User: Which surface does this antibody Fv cover on its target, a cystatin domain-containing protein from Flavobacterium?

Target: MSDNAQLENETLLGGWTNYHAPTPADLAVFSEALNGLLGVRYRPTLVATQIVSGTNYRFQCIASVVHSGLTYDVIASIYRPLRGKSVLVEITPI

Starting Fv: VH: QVQLVQSGAEVKKPGASVKVSCKASGYTFTNYFMEWVRQAPRQGLEWMGEIIPLINIKRLNQKFKDRVTMTRDTSTSTVYMELSSLRSEDTAVYYCARLHYELGLDYWGQGTLVTVSS VL: DIVMTQTPLSLSVTPGQPASISCRSSQSLLNSDGYTFLYWYLHKPGQPPQLLIYEVSNRASGVPDRFSGSGSGTDFTLKISRVEAEDVGVYYCMQITGLSTTFGGGTKVEIK

Modelled complex:
């Protein structure tokens, strides 16, 4: 994996970055968007971002169902607008 | 207001299949699990399985795993339970119920009577 | 599967008298997060089951305060402080912990 490839992807408007460990700022976006999601815990492990009018996020997560302990892998797709709250767009299985 | 509306009563012969629908309204369909529970005559409540509509994952009672299929259609907020290879002991009222993470099975459908007879 | 055993199988109660229903699980219902997913339902003929008590001791919305739940681990109790005519039906405990959801066998409550 090349650091130059990651940096080049991160500087392109409309391009997705490579997946990387979430920063504290990434985790704040995650927590804001998934606040109130019920009965399942999502643990973000990696994130990729895309600059648009705002920012799109893809978080790779391990999901855990609280009552049964069942786990599964998902991508949580989140949109952070220039103004306003980050919103969950979708959760898709990997 | 939360509402679960099930399809109507069915009469089936042994060996046939039945598919019961459950249409949800009044809440965000993909935020909750859906459960299926049945009650045979003069018997208690029996859990058949659950579906997670958001991601289409199921947990089935081992007793039924080879005969039960659970599906959903998120565009119509509807879950389905299909029971195949019907036997007379499958005569029961079949309920769908929403699972709330705190409240448990808080809203139930009206029930669907399935009668299996020769 | 976690086996849920209810006692008694039936109760015949004079109106205004208390009633008590026991539910025992074959293993502890306390999960690693400190939750106990134990519920009580009333099933009246011609109606779907009605939630009474969630997570051992919390009354569902609209449930009269004469209903109370208690217990921990493997032993749980539903009490009705003063039975009324509308309380007639079959009571079930339910657990949702682990691989399968299971119900108790039911306790039929009748008015004398």
């Amino acid at each position: 994996m090349s650091d130059n490839a990651q940096l080049e992807n991160e500087t392109l408007l409309g391009g997705w970055t490579n997946y990387h460990a979430p920063t504290p700022a990434d985790l704040a976006v995650f927590s804001e968007a998934l606040n109130g999601l019920l009965g399942v815990r999502y643990r973000p492990t990696l994130v990729a971002t895309q600059i648009v009018s705002g920012t799109n996020y893809r978080f790779q997560c391990i999901a855990s169902v609280v009552h049964s302990g069942l786990t599964y892998d998902v991508i949580a797709s989140i949109y952070r607008p220039l103004r306003g709250k980050s919103v969950l767009v979708e959760i898709t299985p990997i | 207001q939360v509402q679960l509306v099930q399809s109507g009563a069915e009469v089936k012969k042994p060996g046939a299949s039945v598919k019961v629908s459950c249409k949800a309204s009044g809440y965000t369909f993909t935020n909750y699990f859906m459960e299926w529970v049945r009650q045979a005559p003069r018997q208690g409540l029996e859990w058949m399985g659950e579906i997670i509509p958001l991601i289409n994952i199921k947990r089935l009672n081992q007793k039924f795993k080879d005969r039960v299929t659970m599906t959903r259609d998120t565009s119509t907020s509807t879950v389905y339970m299909e029971l195949s290879s019907l036997r007379s002991e499958d005569t029961a009222v079949y309920y769908c119920a929403r699972l709330h993470y705190e409240l448990g099975l808080d809203y139930w459908g009206q029930g669907t009577l399935v009668t299996v007879s020769s | 599967d976690i086996v849920m055993t209810q006692t008694p199988l039936s109760l015949s109660v004079t109106p205004g008298q208390p009633a008590s229903i026991s539910c025992r699980s074959s293993q502890s219902l306390l999960n690693s997060d400190g939750y106990t997913f134990l519920y009580w339902y009333l099933h009246k003929p011609g109606q779907p089951p009605q939630l009474l008590i969630y997570e051992v001791s919390n009354r569902a919305s609209g449930v009269p305060d004469r209903f109370s739940g208690s217990g921990s681990g493997t032993d749980f109790t539903l009490k009705i402080s003063r039975v009324e005519a509308e309380d007639v039906g079959v009571y079930y405990c339910m657990q949702i912990t682990g691989l399968s959801t299971t119900f108790g066998g039911g306790t039929k409550v009748e008015i004398k």

Advisor: It covers a largely hydrophobic patch of strands and two adjoining loops, one around target Leu38 and the other around target His67. Both antibody chains converge on His67, while the second VH binding loop lies across target Tyr72, Ile91 and Pro93. All structures and outcomes here are computational estimates, and none has been measured. Antibody residues are marked VH or VL and numbered sequentially along each chain. Each trial is compared with the reference, the best design so far.

User: Trial 1 is VL F37Y, at a phenylalanine resting against target Val66 and His67. What happens?

Advisor: It is predicted to bind far worse. No reliable placement of the Fv emerges, possibly because the added hydroxyl lacks room or a partner.

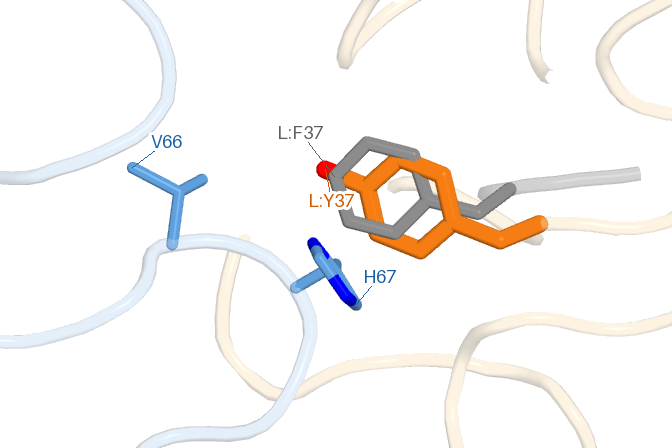
VL F37Y is shown with the old side chain gray, the new one orange, and target Val66 and His67 blue. Only one of the repeated predictions is pictured each time, with dashes for its possible hydrogen bonds; the discussion ignores those that don't recur across predictions.

User: What about VL F37H in trial 2, replacing the same ring?

Advisor: This ranks far lower too, with no dependable binding arrangement. Histidine is smaller and more polar, so the site may need phenylalanine's particular shape and nonpolar surface.

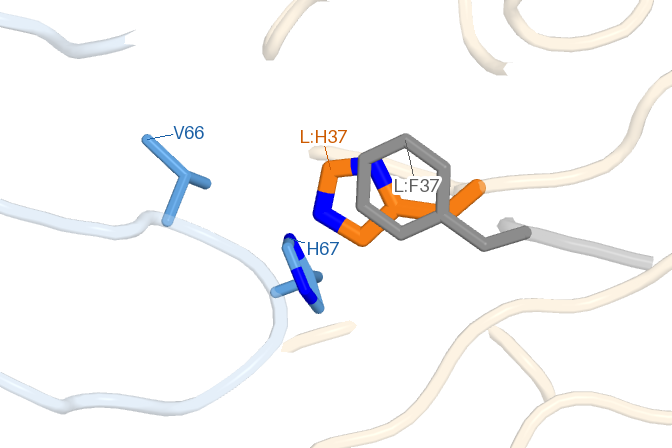
VL F37H appears beside target Val66 and His67.

User: Trial 3 is VH Y32F, where the tyrosine leans on target Leu38. How does it fare?

Advisor: It ranks about the same, so the starting design remains the reference. The phenylalanine makes no consistent target contact, suggesting that this interaction contributes little.

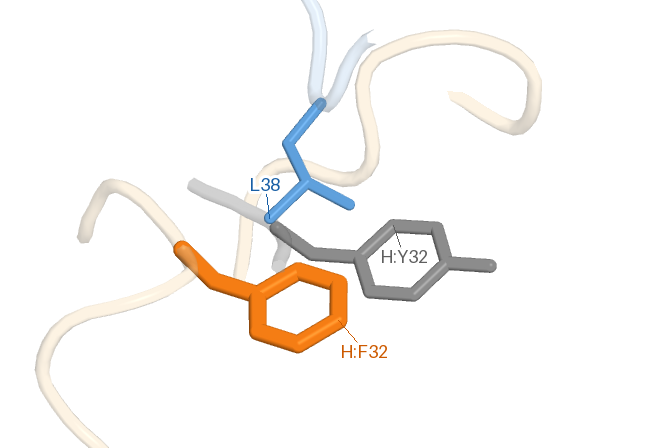
VH Y32F is drawn with target Leu38.

User: VH Leu99 sits against target His67. What does VH L99R do in trial 4?

Advisor: It is predicted to destabilize the complex severely, and the binding arrangement becomes uncertain. A long, charged side chain probably fits poorly among the hydrophobic groups surrounding that histidine.

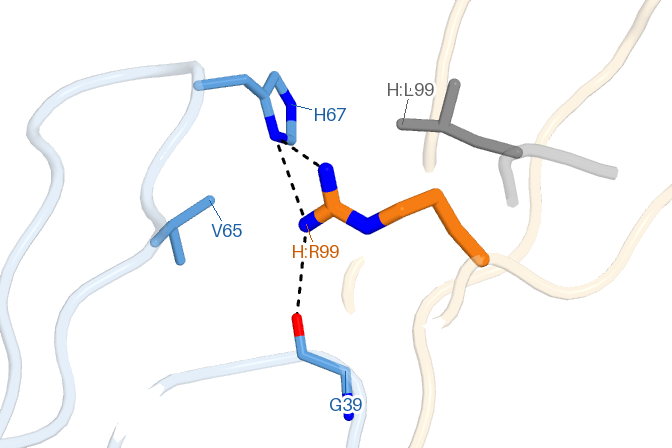
VH L99R is shown near target Gly39, Val65 and His67.

User: Trial 5 is VH I52W. The isoleucine only grazes target Val65, Leu70 and Tyr72. What is the result?

Advisor: The design is predicted to bind far better and becomes the reference. The tryptophan lies against target Val40 and Tyr42, its broad ring plausibly filling space that isoleucine leaves empty. VH Glu50 gains contact with target His67, VH Ile55 trades target Tyr72 for Ile91, and VH Phe33 loses target Val40.

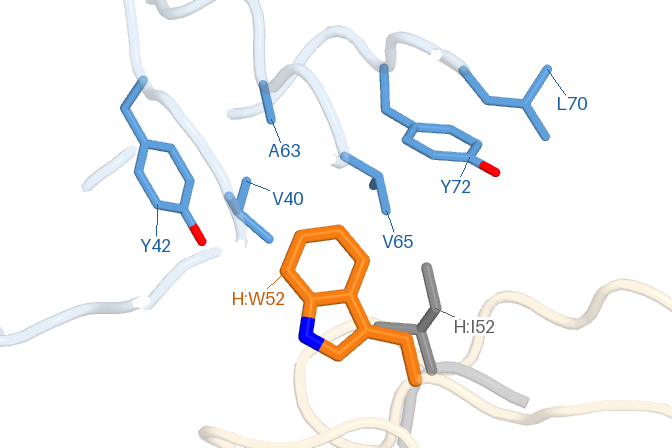
VH I52W appears among target Val40, Tyr42, Ala63, Val65, Leu70 and Tyr72.

User: And trial 6, VH I57Y, at an isoleucine touching target Tyr72?

Advisor: That mutation is expected to hurt badly. The complex cannot be modelled with confidence; perhaps a rigid ring is too bulky beside the target's tyrosine.

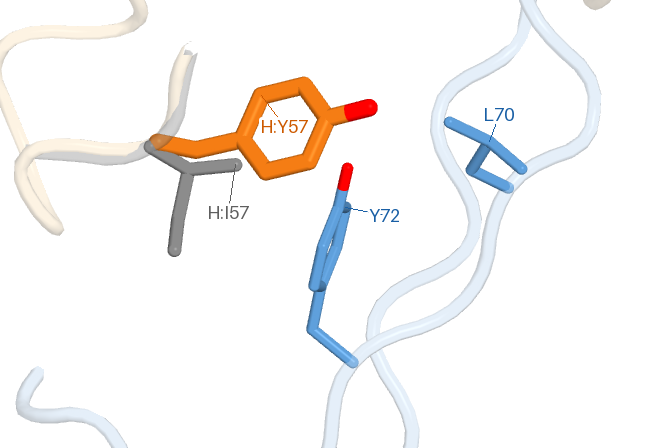
VH I57Y is overlaid on the earlier design's pose, with target Leu70 and Tyr72.

User: Trial 7 is VL N31R+T97S. The asparagine has no consistent target contact, and the threonine just brushes target His67. How does the pair do?

Advisor: It is predicted to boost binding, and both mutations join the reference. VL Arg31 hydrogen-bonds to the backbone of target Val66 and His67, while VL Ser97 skims His67 and Ser68. VH Phe33 regains target Val40, VH Tyr101 reaches target Val66, and VH Trp52 swaps target Tyr42 for Tyr72. VH Ile55 loses target Pro93, and the salt bridge from VL Asp33 to target Arg41 disappears. Arginine's long reach to the backbone is a plausible source of the gain, but neither mutation is tested alone.

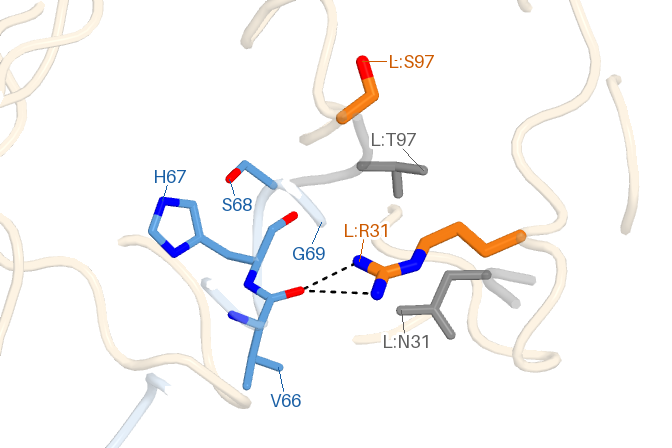
VL N31R+T97S is shown along target Val66, His67, Ser68 and Gly69.

User: Trial 8, VL R31L+S97T, replaces that backbone-bonding arginine and returns the lightly touching serine to threonine. What follows?

Advisor: The design ranks far lower. VL Leu31 finds no lasting contact, and VL Thr97 only brushes target His67. The backbone hydrogen bond between VL Gly98 and target Ser68 goes, as does the contact of VH Trp52 with target Tyr72. The salt bridge returns and VH Ile55 reaches target Thr92 and Pro93, apparently without compensating. Hydrogen bonds to this loop seem valuable, though the two mutations again cannot be separated.

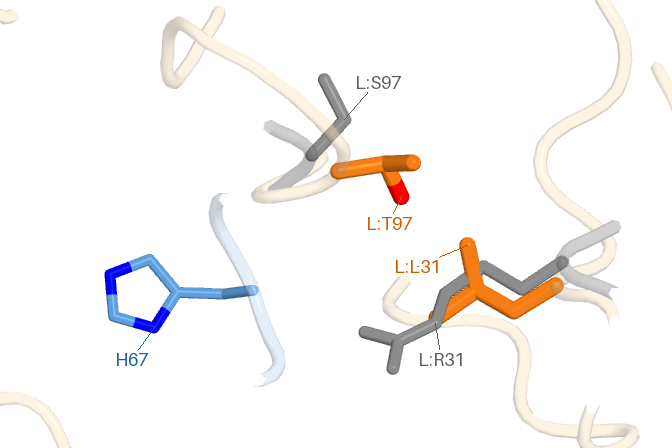
VL R31L+S97T is drawn near target His67, with the old binder overlaid on the new pose.

User: VH Asn31 lightly touches target Gly36, Leu37 and Leu38. What about VH N31K in trial 9?

Advisor: Predicted binding is essentially unchanged, so asparagine stays. The lysine lies along target Leu37, and VH Arg59 meets target Ser68, but these contacts seem to bring little net benefit.

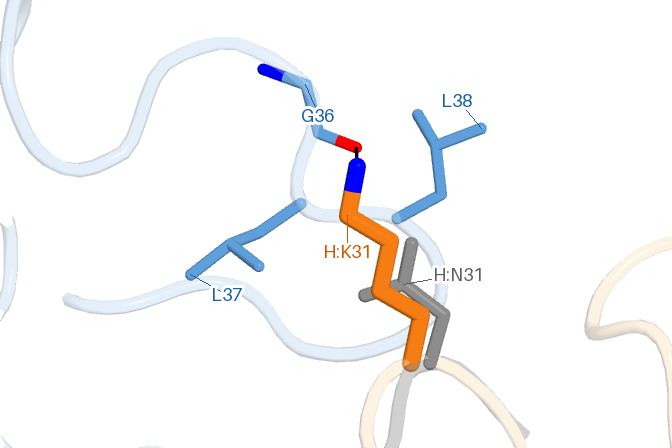
VH N31K appears with target Gly36, Leu37 and Leu38.

User: Trial 10 is VH Y101L, at a tyrosine spanning target Leu38, Gly39 and Val66. How does it compare?

Advisor: It is predicted to bind worse. Leucine keeps Gly39 and Val66 but misses Leu38, while VH Arg59 picks up target Ser68. The larger ring probably covers the two target loops more fully.

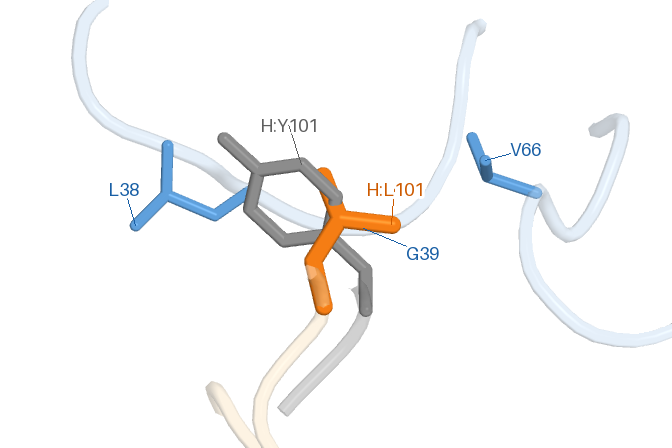
VH Y101L is shown with target Leu38, Gly39 and Val66.

User: What does trial 11, VH I57F, do at the isoleucine against target Tyr72?

Advisor: It ranks far lower, yielding no trustworthy model of the complex. Since tyrosine fares similarly, the likely trouble is the ring's bulk or shape rather than a hydroxyl.

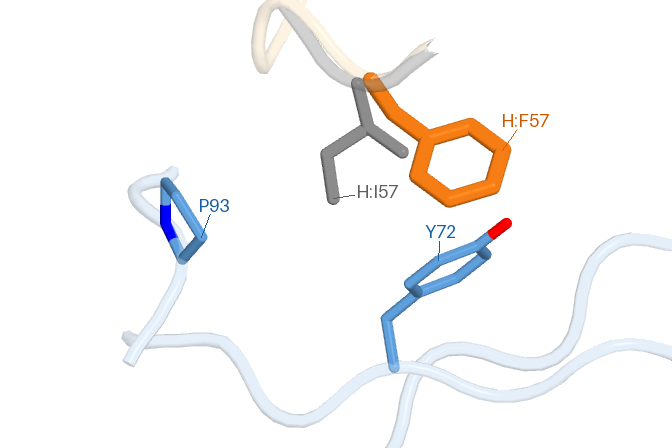
VH I57F is overlaid on the earlier design's pose, with target Tyr72 and Pro93.

User: Trial 12 tries VH Y32F on the current reference, where the tyrosine only grazes target Leu38. What happens?

Advisor: The ranking again hardly moves, and tyrosine is retained. This time phenylalanine does settle against Leu38, so neither that contact nor the hydroxyl appears decisive.

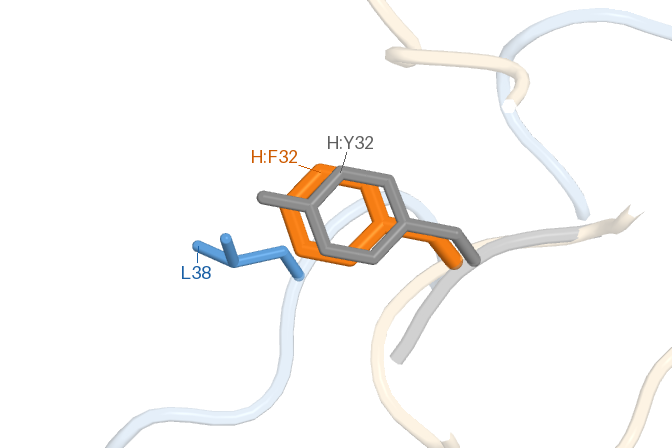
VH Y32F appears next to target Leu38.

User: VH Phe33 contacts target Val40, Val65 and His67. How does VH F33G fare in trial 13?

Advisor: It is predicted to diminish binding sharply. Glycine holds no steady contact, and the Fv shifts. VH Glu50 loses its hydrogen bond and packing with target His67, and VH Trp52 leaves target Tyr72. VH Tyr32 gains a hydrogen bond to the backbone of target Leu38 and contact with Gly39, and VH Leu54 meets target Pro93. The phenyl ring probably both fills the interface and keeps its neighbours positioned.

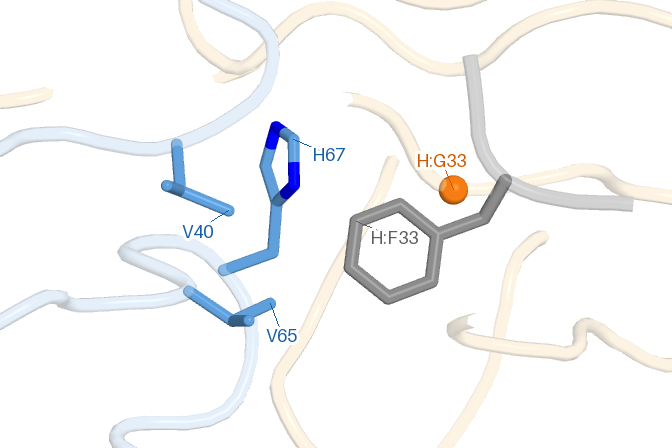
VH F33G is drawn with target Val40, Val65 and His67.

User: Trial 14 is VH I55V, where isoleucine rests on target Ile91. What is the prediction?

Advisor: It is expected to help, and this design becomes the reference. Valine touches both Ile91 and Thr92 of the target, and VH Trp52 recovers target Tyr42. Trimming one carbon may let the antibody loop sit more snugly on the strands.

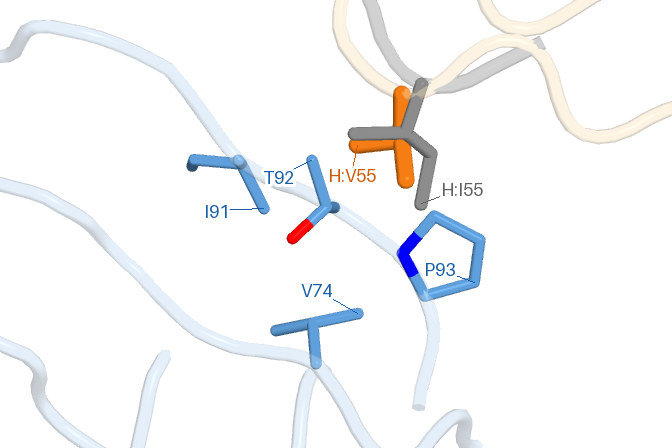
VH I55V is shown beside target Val74, Ile91, Thr92 and Pro93.

User: VH Arg59 makes only glancing contact with target His67, Ser68 and Leu70. What about VH R59P in trial 15?

Advisor: The variant is predicted to bind far worse. Proline merely skims target Tyr72. Although VH Val55 gains target Pro93, VH Asn31 and VH Tyr32 lose their hold on target Leu38, including the asparagine's hydrogen bond to its backbone. Proline restricts the main chain and lacks an amide hydrogen, so it may distort the support for the binding loops.

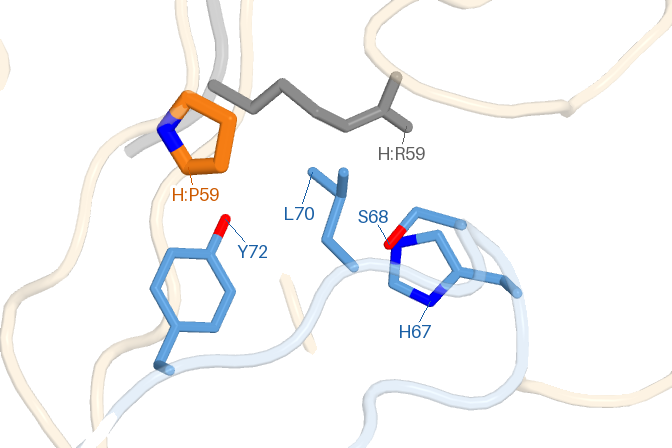
VH R59P appears with target His67, Ser68, Leu70 and Tyr72.

User: Trial 16 is VH R59H + VL F37W, changing that arginine and the phenylalanine against target Val66 and His67. How does it rank?

Advisor: Far lower, with no reliable placement on the target. Tryptophan may crowd a site that tolerates neither tyrosine nor histidine, but losing the arginine could also contribute.

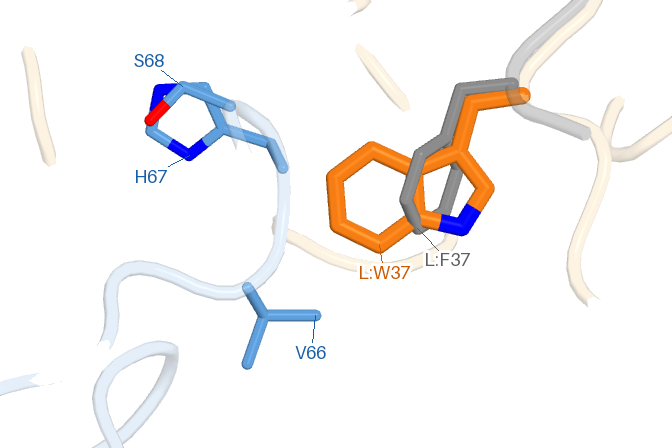
VL F37W is overlaid on the earlier design's pose, with target Val66, His67 and Ser68.

User: Which design is best overall?

Advisor: The reference from trial 14, carrying VH I52W+I55V and VL N31R+T97S. It is predicted to bind far better than the start, with a confidently modelled interface.

Final Fv: VH: QVQLVQSGAEVKKPGASVKVSCKASGYTFTNYFMEWVRQAPRQGLEWMGEIWPLVNIKRLNQKFKDRVTMTRDTSTSTVYMELSSLRSEDTAVYYCARLHYELGLDYWGQGTLVTVSS VL: DIVMTQTPLSLSVTPGQPASISCRSSQSLLRSDGYTFLYWYLHKPGQPPQLLIYEVSNRASGVPDRFSGSGSGTDFTLKISRVEAEDVGVYYCMQISGLSTTFGGGTKVEIK

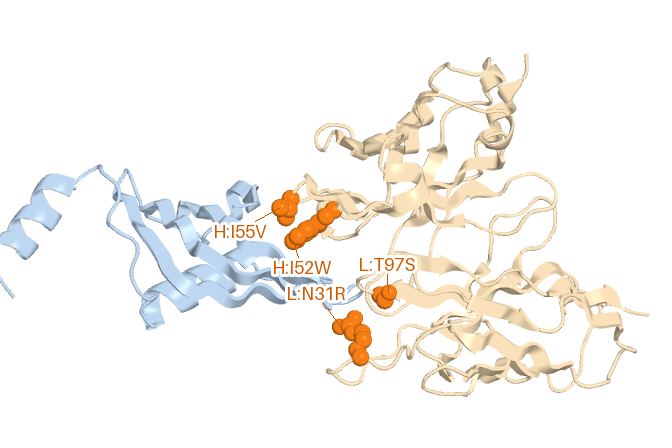
The whole final complex shows the target in pale blue, the binder in pale orange, and side chains that differ from the start as orange spheres.

User: What does this target want from a binder?

Advisor: The predictions favor a closely fitted hydrophobic enclosure for target His67, built from VH Phe33, VH Leu99, VL Phe37 and VL Ile96. Hydrogen bonds complete it: VH Glu50 to His67 itself, and VL Arg31 and VL Gly98 to the backbone of its loop. The arginine's apparent benefit is seen only alongside VL Ser97.

On the strands, they favor a large aromatic at VH 52, against target Val40, Tyr42 and Tyr72, followed by aliphatic VH Leu54, VH Val55 and VH Ile57 near target Ile91 to Pro93. Tyrosine is preferred to leucine at VH 101, between the target loops, while VH 31 and VH 32 tolerate the mutations tried.

They disfavor rings at VH 57, arginine at VH 99, proline at VH 59, removing the ring of VH Phe33, and exchanging VL Phe37 for a more polar aromatic.